Biochemist: The target is an integration host factor-like helix-two turn-helix domain-containing protein from Coriobacteriaceae: MVPILTEEERRQNLDKALKARRERAEVKTKLSSGEMSVDDVFRLADDGNEAILRMPVESLMRSLPGYALSRAQKLMKRLRIAQSRRIRGLSKRQRNELLKALGGSNEA

The starting binder is a nanobody: EVQLVESGGGLVQPGRSLTLSCAASGFNVQLNRMGWYRQAPGKQRELVAAIGYRGIEYADSVKGRFTISRDNAKNSIYLQMNSLRPEDTALYYCAAYDIITRQQYWGQGTQVTVSS

The two are predicted to dock like this:
Amino acid sequence: MVPILTEEERRQNLDKALKARRERAEVKTKLSSGEMSVDDVFRLADDGNEAILRMPVESLMRSLPGYALSRAQKLMKRLRIAQSRRIRGLSKRQRNELLKALGGSNEA
Amino acid sequence: EVQLVESGGGLVQPGRSLTLSCAASGFNVQLNRMGWYRQAPGKQRELVAAIGYRGIEYADSVKGRFTISRDNAKNSIYLQMNSLRPEDTALYYCAAYDIITRQQYWGQGTQVTVSS
């Protein structure tokens, strides 16, 4: 069968993309409000959430209070995380380094 | 609009198993806390099991017998109930909690009756 996307298939692909965008927006909102931590986001990634796995690390950091683009980029450079890196591409070591740098201490 | 639809209840003999399902719409099951509650006649509604991105919680009375799980693709949660006892007889509710809005949502419930 030679695939030409039906109108239904094109609509389903659009719905999937919009769903992923809404999921990322919900996560970003929870990060900025403090209801979700960076560690919680890594748990979502480990649970296989595709919207989160494809999320840029820069976008994750910019969702946190006090992290403008410049600050996020400086930290990523210091930790040797490429600007285009997505959450899927972070090693366990890089996750730990990021958590430490973002204040993953026991101060709570 | 959030809607929670339970299914899978029924009449079963003691010692048997049953699986409850809850399909959610308007609510992302992976990003929020969800769970199962039950209410027997004349008793208060009690937590049975909960699942969220930070972990799973069980009531002491069901530990080792019940298992909660989540299917993110189907936006659904499940309760596998093994070794059922007469005291498990209750109306089982799916519940969802949105921590941002602080709103609790309930399904209409599915009856589980464990009797010989």

Where do they meet?

Structural biologist: On a mostly helical patch, where target V27, M36 and L44 lie among K30 and the acidic E23, E26, E35, D40 and D47. All three binder CDR loops and some framework take part. Numbering is sequential along each chain. The structures and outcomes here all come from computation, not experiment.

Biochemist: Is the binder swap Q30R worth pursuing?

Structural biologist: No, it is predicted to bind far worse. In CDR1, Q30 rests against target L44 and hydrogen-bonds to D47 and N49. Arginine yields no reliable pose; despite its suitable charge, it may be too long for this spot.

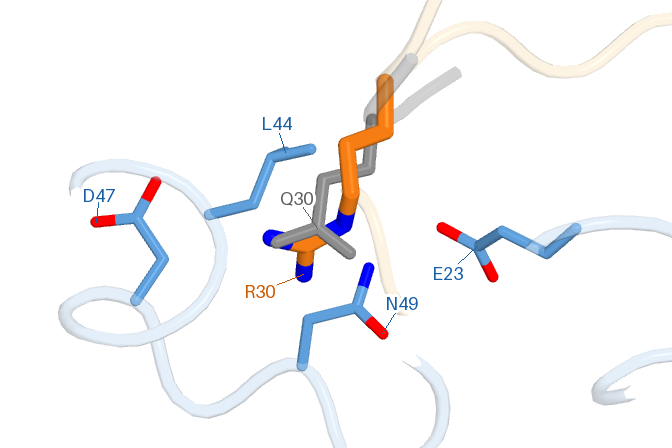
Q30R beside target E23, L44, D47 and N49, with the old side chain gray, the new one orange and target residues blue. Dashes in these pictures mark polar contacts in a single prediction; the text goes by what most predictions agree on, which may be fewer bonds.

Biochemist: In what direction would N28L with I100R move binding?

Structural biologist: Sharply downward, in the prediction. CDR1's N28 hydrogen-bonds to target E23, and CDR3's I100 leans on target K30. The variant cannot be placed confidently. Leucine cannot make that bond and arginine may repel the lysine, so either could be responsible.

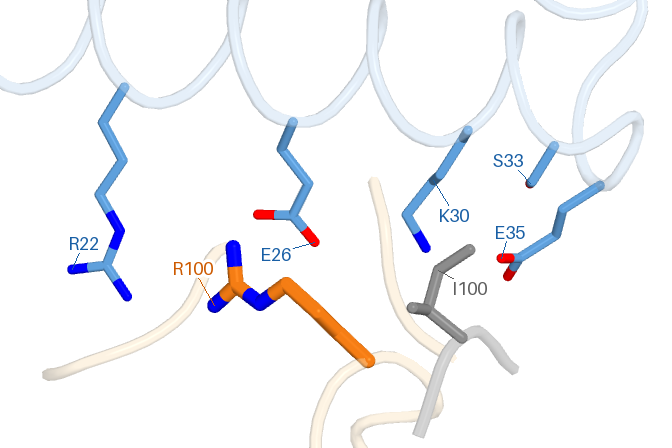
I100R with target R22, E26, K30, S33 and E35.

Biochemist: Is complex formation favoured or disfavoured by Y53D?

Structural biologist: Strongly disfavoured, as modelled. The CDR2 tyrosine covers target M36 and D40. Aspartate gives no dependable complex, plausibly because it removes the ring and brings negative charge toward an acid.

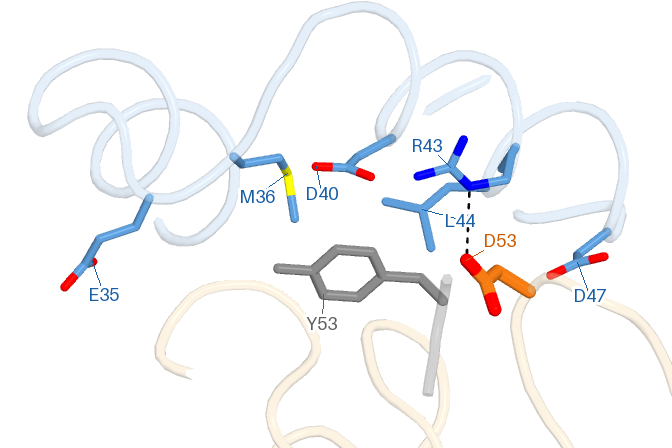
Y53D near target M36, D40 and L44.

Biochemist: Is I100L with Q103E harmful or helpful?

Structural biologist: Very harmful, by prediction. In CDR3, I100 touches target K30 while Q103 has no lasting partner, and the variant's pose is uncertain. Extra negative charge may suit this acidic site poorly, but the contacts don't settle it.

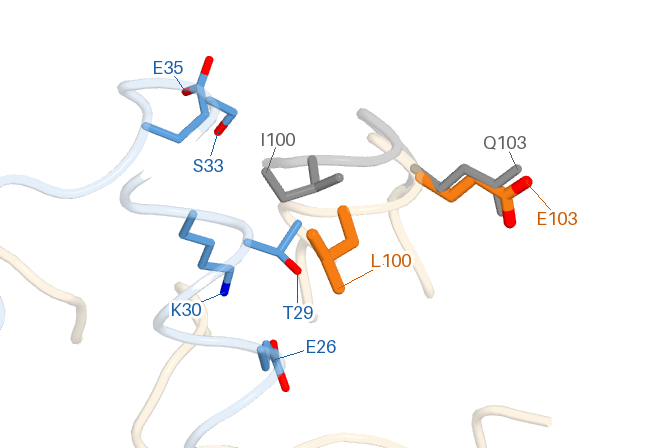
I100L and Q103E overlaid on the earlier pose, near target T29, K30 and E35.

Biochemist: Is I100L with R102K worth pursuing?

Structural biologist: Yes, it is predicted to bind better, and it becomes the working design. L100 keeps the contact with target K30, and K102 forms a salt bridge to target E35 where arginine had no stable partner. Binder I99 also reaches K30, though binder R54 now sits near the like-charged target R43. The bridge may explain the gain, but neither swap is tested alone.

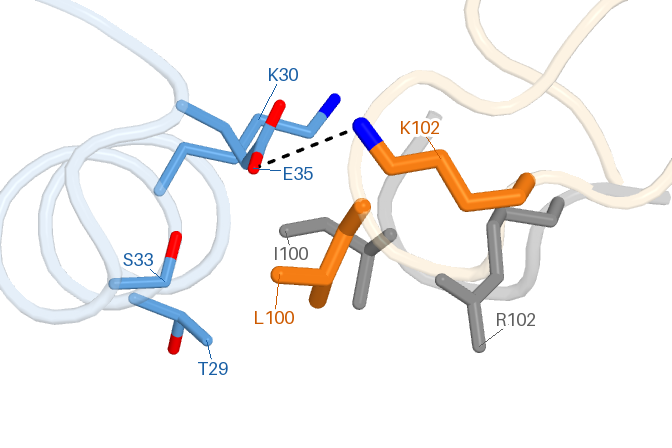
I100L and R102K with target T29, K30, S33 and E35.

Biochemist: From there, which way would R54V move binding?

Structural biologist: Far downward, as computed. CDR2's R54 lies against target D40 and forms a salt bridge with it. Valine finds no convincing pose, probably lacking both the reach and the charge.

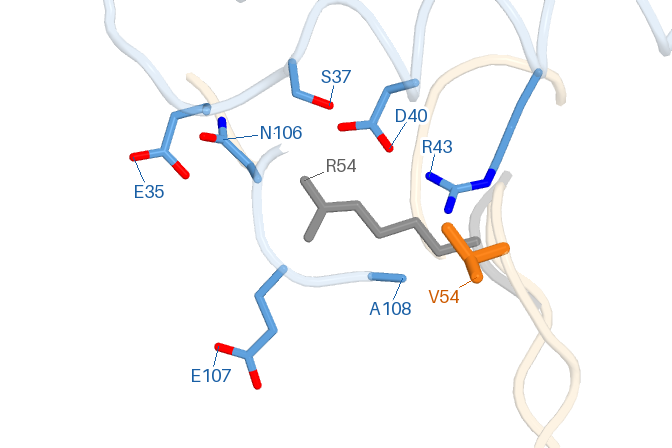
R54V overlaid on the earlier pose, near target E35, D40 and R43.

Biochemist: Does N28Y favour or disfavour the complex?

Structural biologist: It is predicted to disfavour it heavily. The small amide that bonds to target E23 gives way to a bulky ring, which may fit poorly, and no trustworthy arrangement emerges.

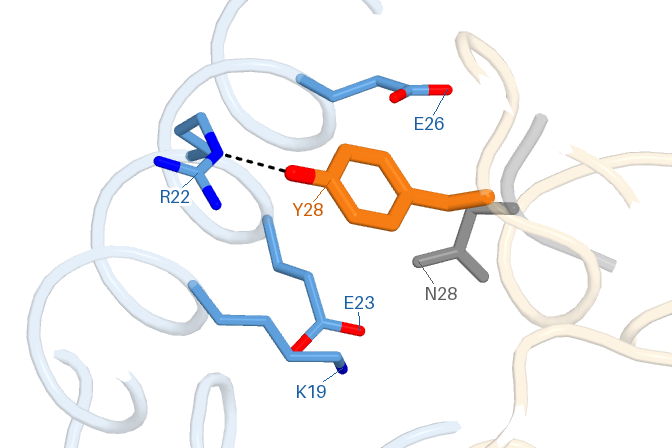
N28Y with target K19, R22, E23 and E26.

Biochemist: Is G52D harmful or helpful?

Structural biologist: Helpful in the prediction, so it joins the working design. Neither residue at this CDR2 position holds a target contact, although binder L100 gains one with target T29. The effect may be indirect, perhaps through a less flexible loop.

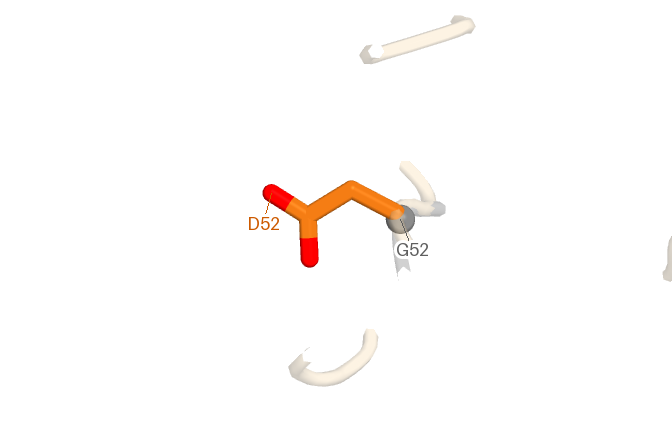
G52D, with no target residue close enough to draw.

Biochemist: Is R54Q worth pursuing?

Structural biologist: No, modelled binding is far worse. Glutamine still touches target D40 and hydrogen-bonds to it, but loses arginine's salt bridge and its bond to the target E35 backbone. Taken with valine, this suggests that length and charge matter, even with target R43 nearby.

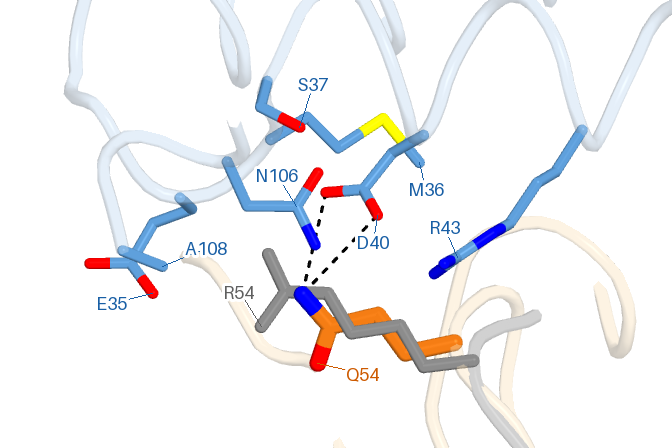
R54Q near target E35, D40 and R43.

Biochemist: In what direction would N28S move binding?

Structural biologist: Downward, by prediction. The hydrogen bond to target E23 goes, and serine only grazes E23 and E26. It is polar, but apparently too short.

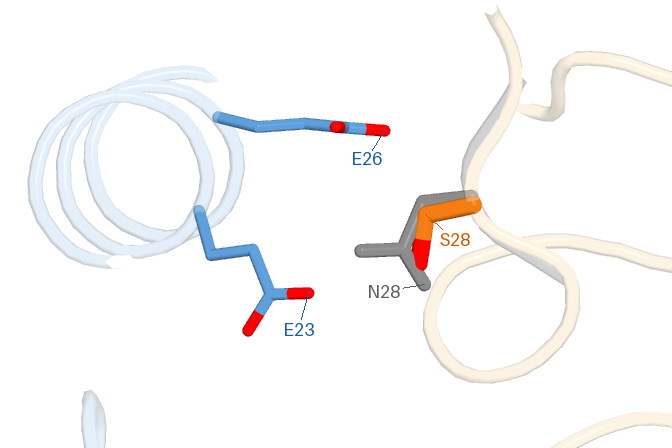
N28S with target E23 and E26.

Biochemist: Is complex formation favoured or disfavoured by Y53P with I99L?

Structural biologist: Greatly disfavoured, as computed. Y53 sits on target M36 and D40, and I99 on target K30 and E35; the variant has no credible placement. Proline removes the aromatic surface and may distort CDR2, but this round cannot separate the swaps.

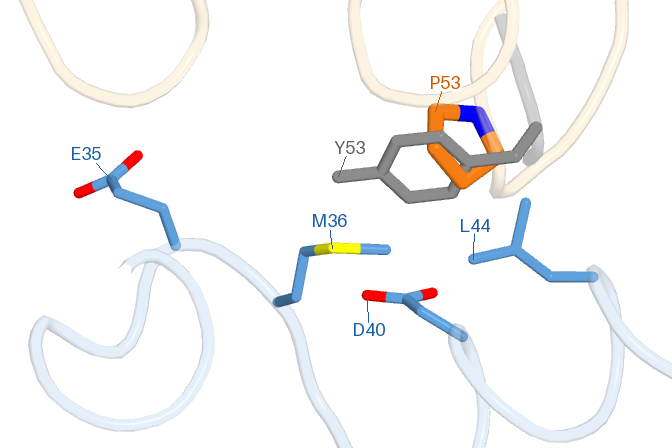
Y53P with target E35, M36, D40 and L44.

Biochemist: Is L31W with I99H harmful or helpful?

Structural biologist: Predicted to be very harmful. CDR1's L31 nestles among target E26, V27 and L44, its backbone bonded to K30. With no reliable pose, I can only infer that tryptophan crowds that space, or that histidine fits poorly against target K30 and E35.

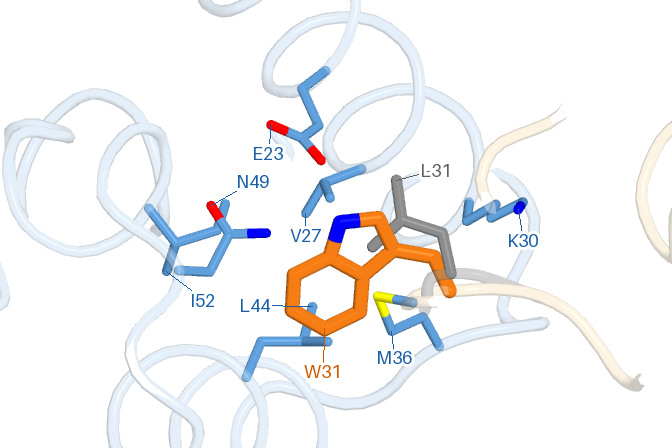
L31W overlaid on the earlier pose, near target V27, K30, M36 and L44.

Biochemist: Is Q30S worth pursuing?

Structural biologist: No, it is expected to bind far worse. Serine gives up target L44, D47 and N49 and bonds to E23 instead. Binder N28 loses its own bond to E23, and framework N72 loses one to target D47, so glutamine seems to keep its neighbours aligned.

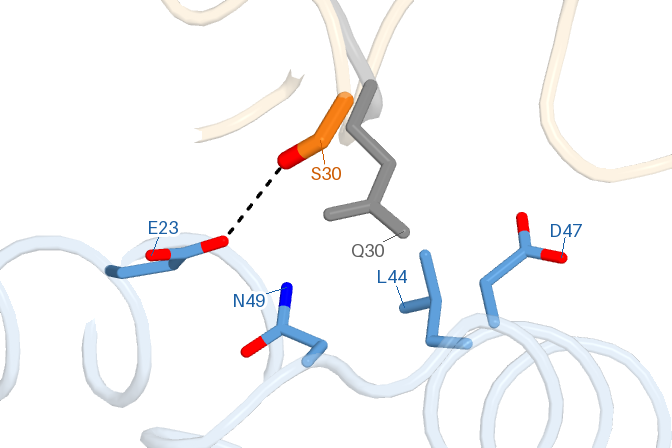
Q30S with target E23, L44, D47 and N49.

Biochemist: Which way would N32F move binding?

Structural biologist: Steeply downward, as modelled. CDR1's N32 hydrogen-bonds to both target E26 and K30, as an amide can both donate and accept. Phenylalanine cannot replace those bonds, which may be why no clear pose results.

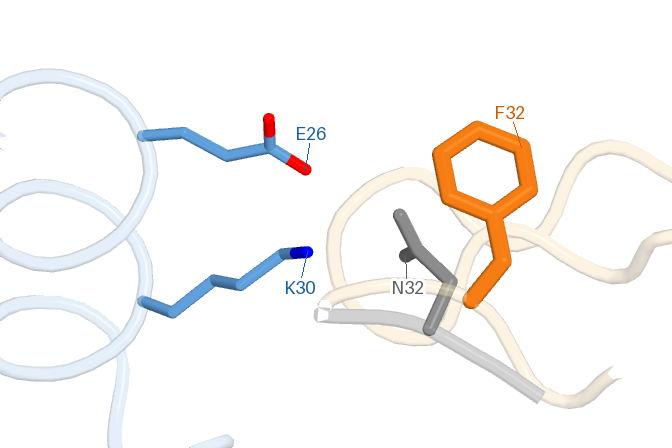
N32F overlaid on the earlier pose, with target E26 and K30.

Biochemist: With D52 now present, does N28Y favour or disfavour the complex?

Structural biologist: The prediction again strongly disfavours it. This time tyrosine lies against target R22 and E23, but the hydrogen bond is gone, and binder L100 leaves target T29. Packing seems a poor substitute for that bond.

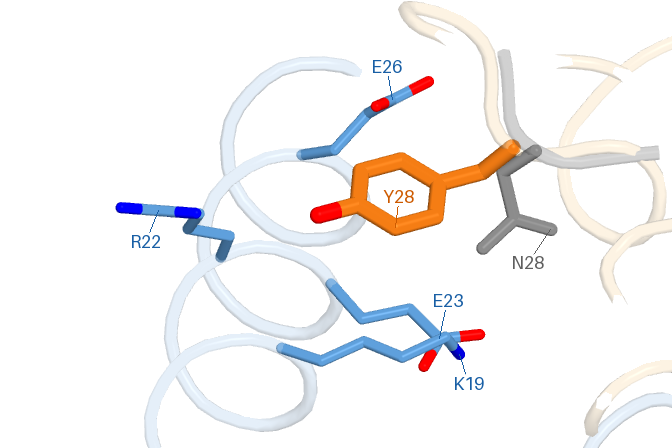
N28Y beside target K19, R22, E23 and E26.

Biochemist: Is Y53F harmful or helpful?

Structural biologist: Helpful, as computed, and the working design keeps it. The ring still covers target M36 and D40, and binder L31 now reaches M36 too. Dropping the hydroxyl may let these nonpolar groups settle closer together.

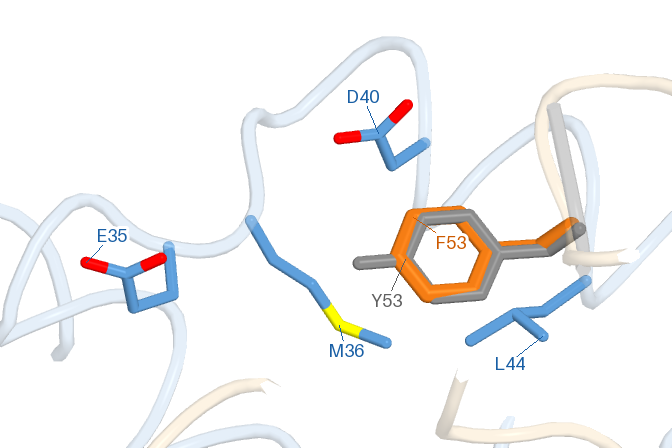
Y53F with target E35, M36, D40 and L44.

Biochemist: Is R54Y with K102F worth pursuing?

Structural biologist: No, predicted binding is far worse. R54 pairs with target D40 and K102 with target E35. Uncharged rings can form neither salt bridge, a likely reason the variant lacks a dependable pose, though each swap's share is unknown.

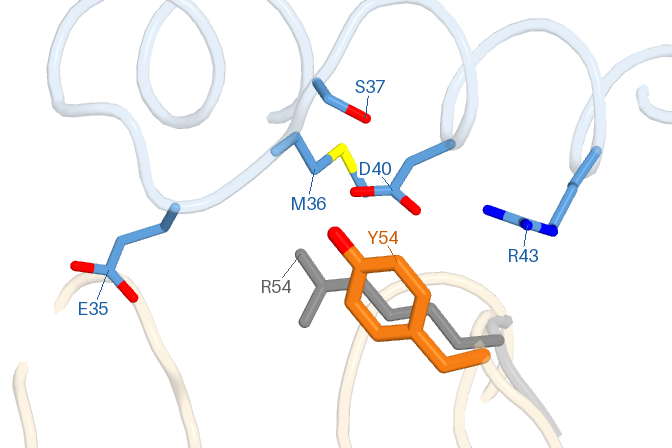
R54Y overlaid on the earlier pose, near target E35, D40 and R43.

Biochemist: In what direction would F53Y with D98Q move binding?

Structural biologist: Downward, in the prediction. Tyrosine keeps target M36 and D40 and adds L44, while binder L31 trades target M36 for E23. In CDR3, D98 brushes target K30, whereas glutamine makes no lasting contact. This fits the preference for phenylalanine, though D98Q may contribute.

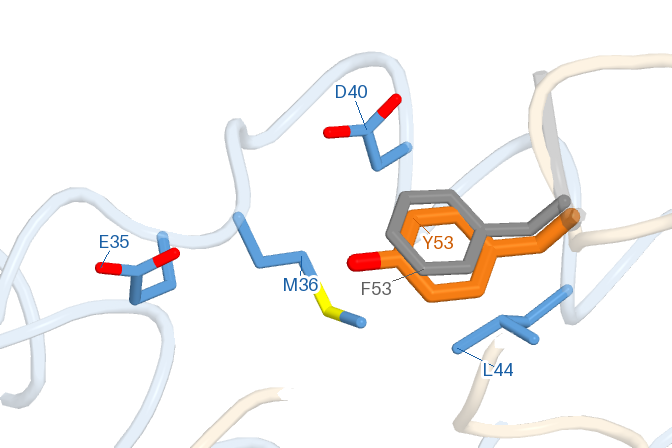
F53Y with target E35, M36, D40 and L44.

Biochemist: Is complex formation favoured or disfavoured by D52S?

Structural biologist: Neither; predicted binding is about the same, and D52 stays. Neither side chain engages the target steadily, so the advantage over glycine probably doesn't depend on charge.

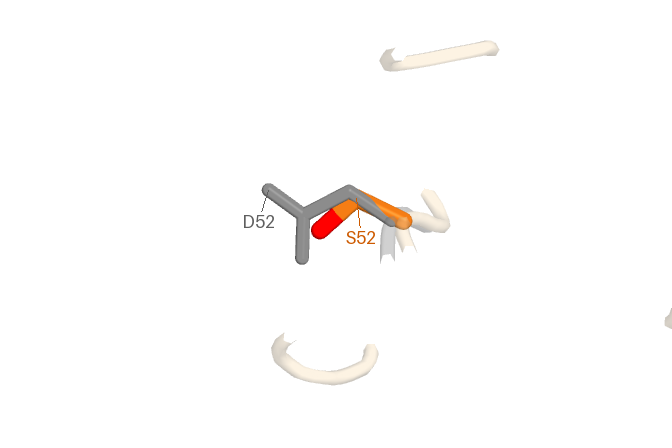
D52S, with no target residue close enough to draw.

Biochemist: Which design ranks best overall?

Structural biologist: The one carrying G52D, Y53F, I100L and R102K, predicted to bind far better than the start, with a confidently modelled interface: EVQLVESGGGLVQPGRSLTLSCAASGFNVQLNRMGWYRQAPGKQRELVAAIDFRGIEYADSVKGRFTISRDNAKNSIYLQMNSLRPEDTALYYCAAYDILTKQQYWGQGTQVTVSS

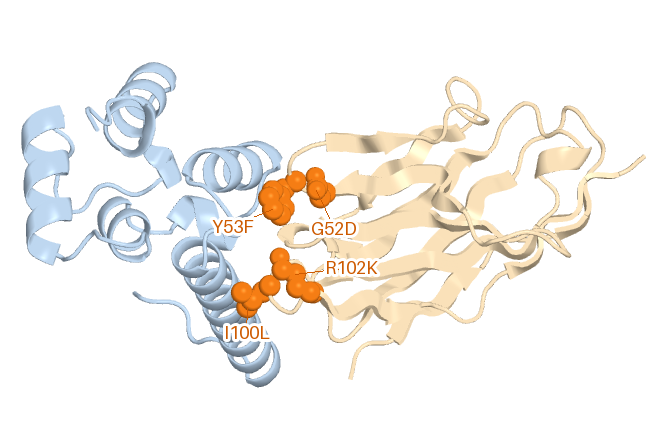
The whole final complex, with the target pale blue, the binder pale orange and side chains that differ from the start as orange spheres.

Biochemist: What does this target want from a binder?

Structural biologist: The predictions favour amides in CDR1: N28 for target E23, Q30 for target D47 and N49, and N32 for target E26 and K30. They favour nonpolar packing from L31 and F53 around target M36, and from I99 and L100 along target K30. Positive side chains meet the target's acids, with R54 on D40, K102 on E35 and framework R70 on D47. At binder position 52, aspartate and serine serve about equally.

They argue against resizing those amides, removing the ring at 53 or neutralising R54. Extra bulk at 31, arginine at 100 and glutamate at 103 also look risky, though each appears only alongside another swap.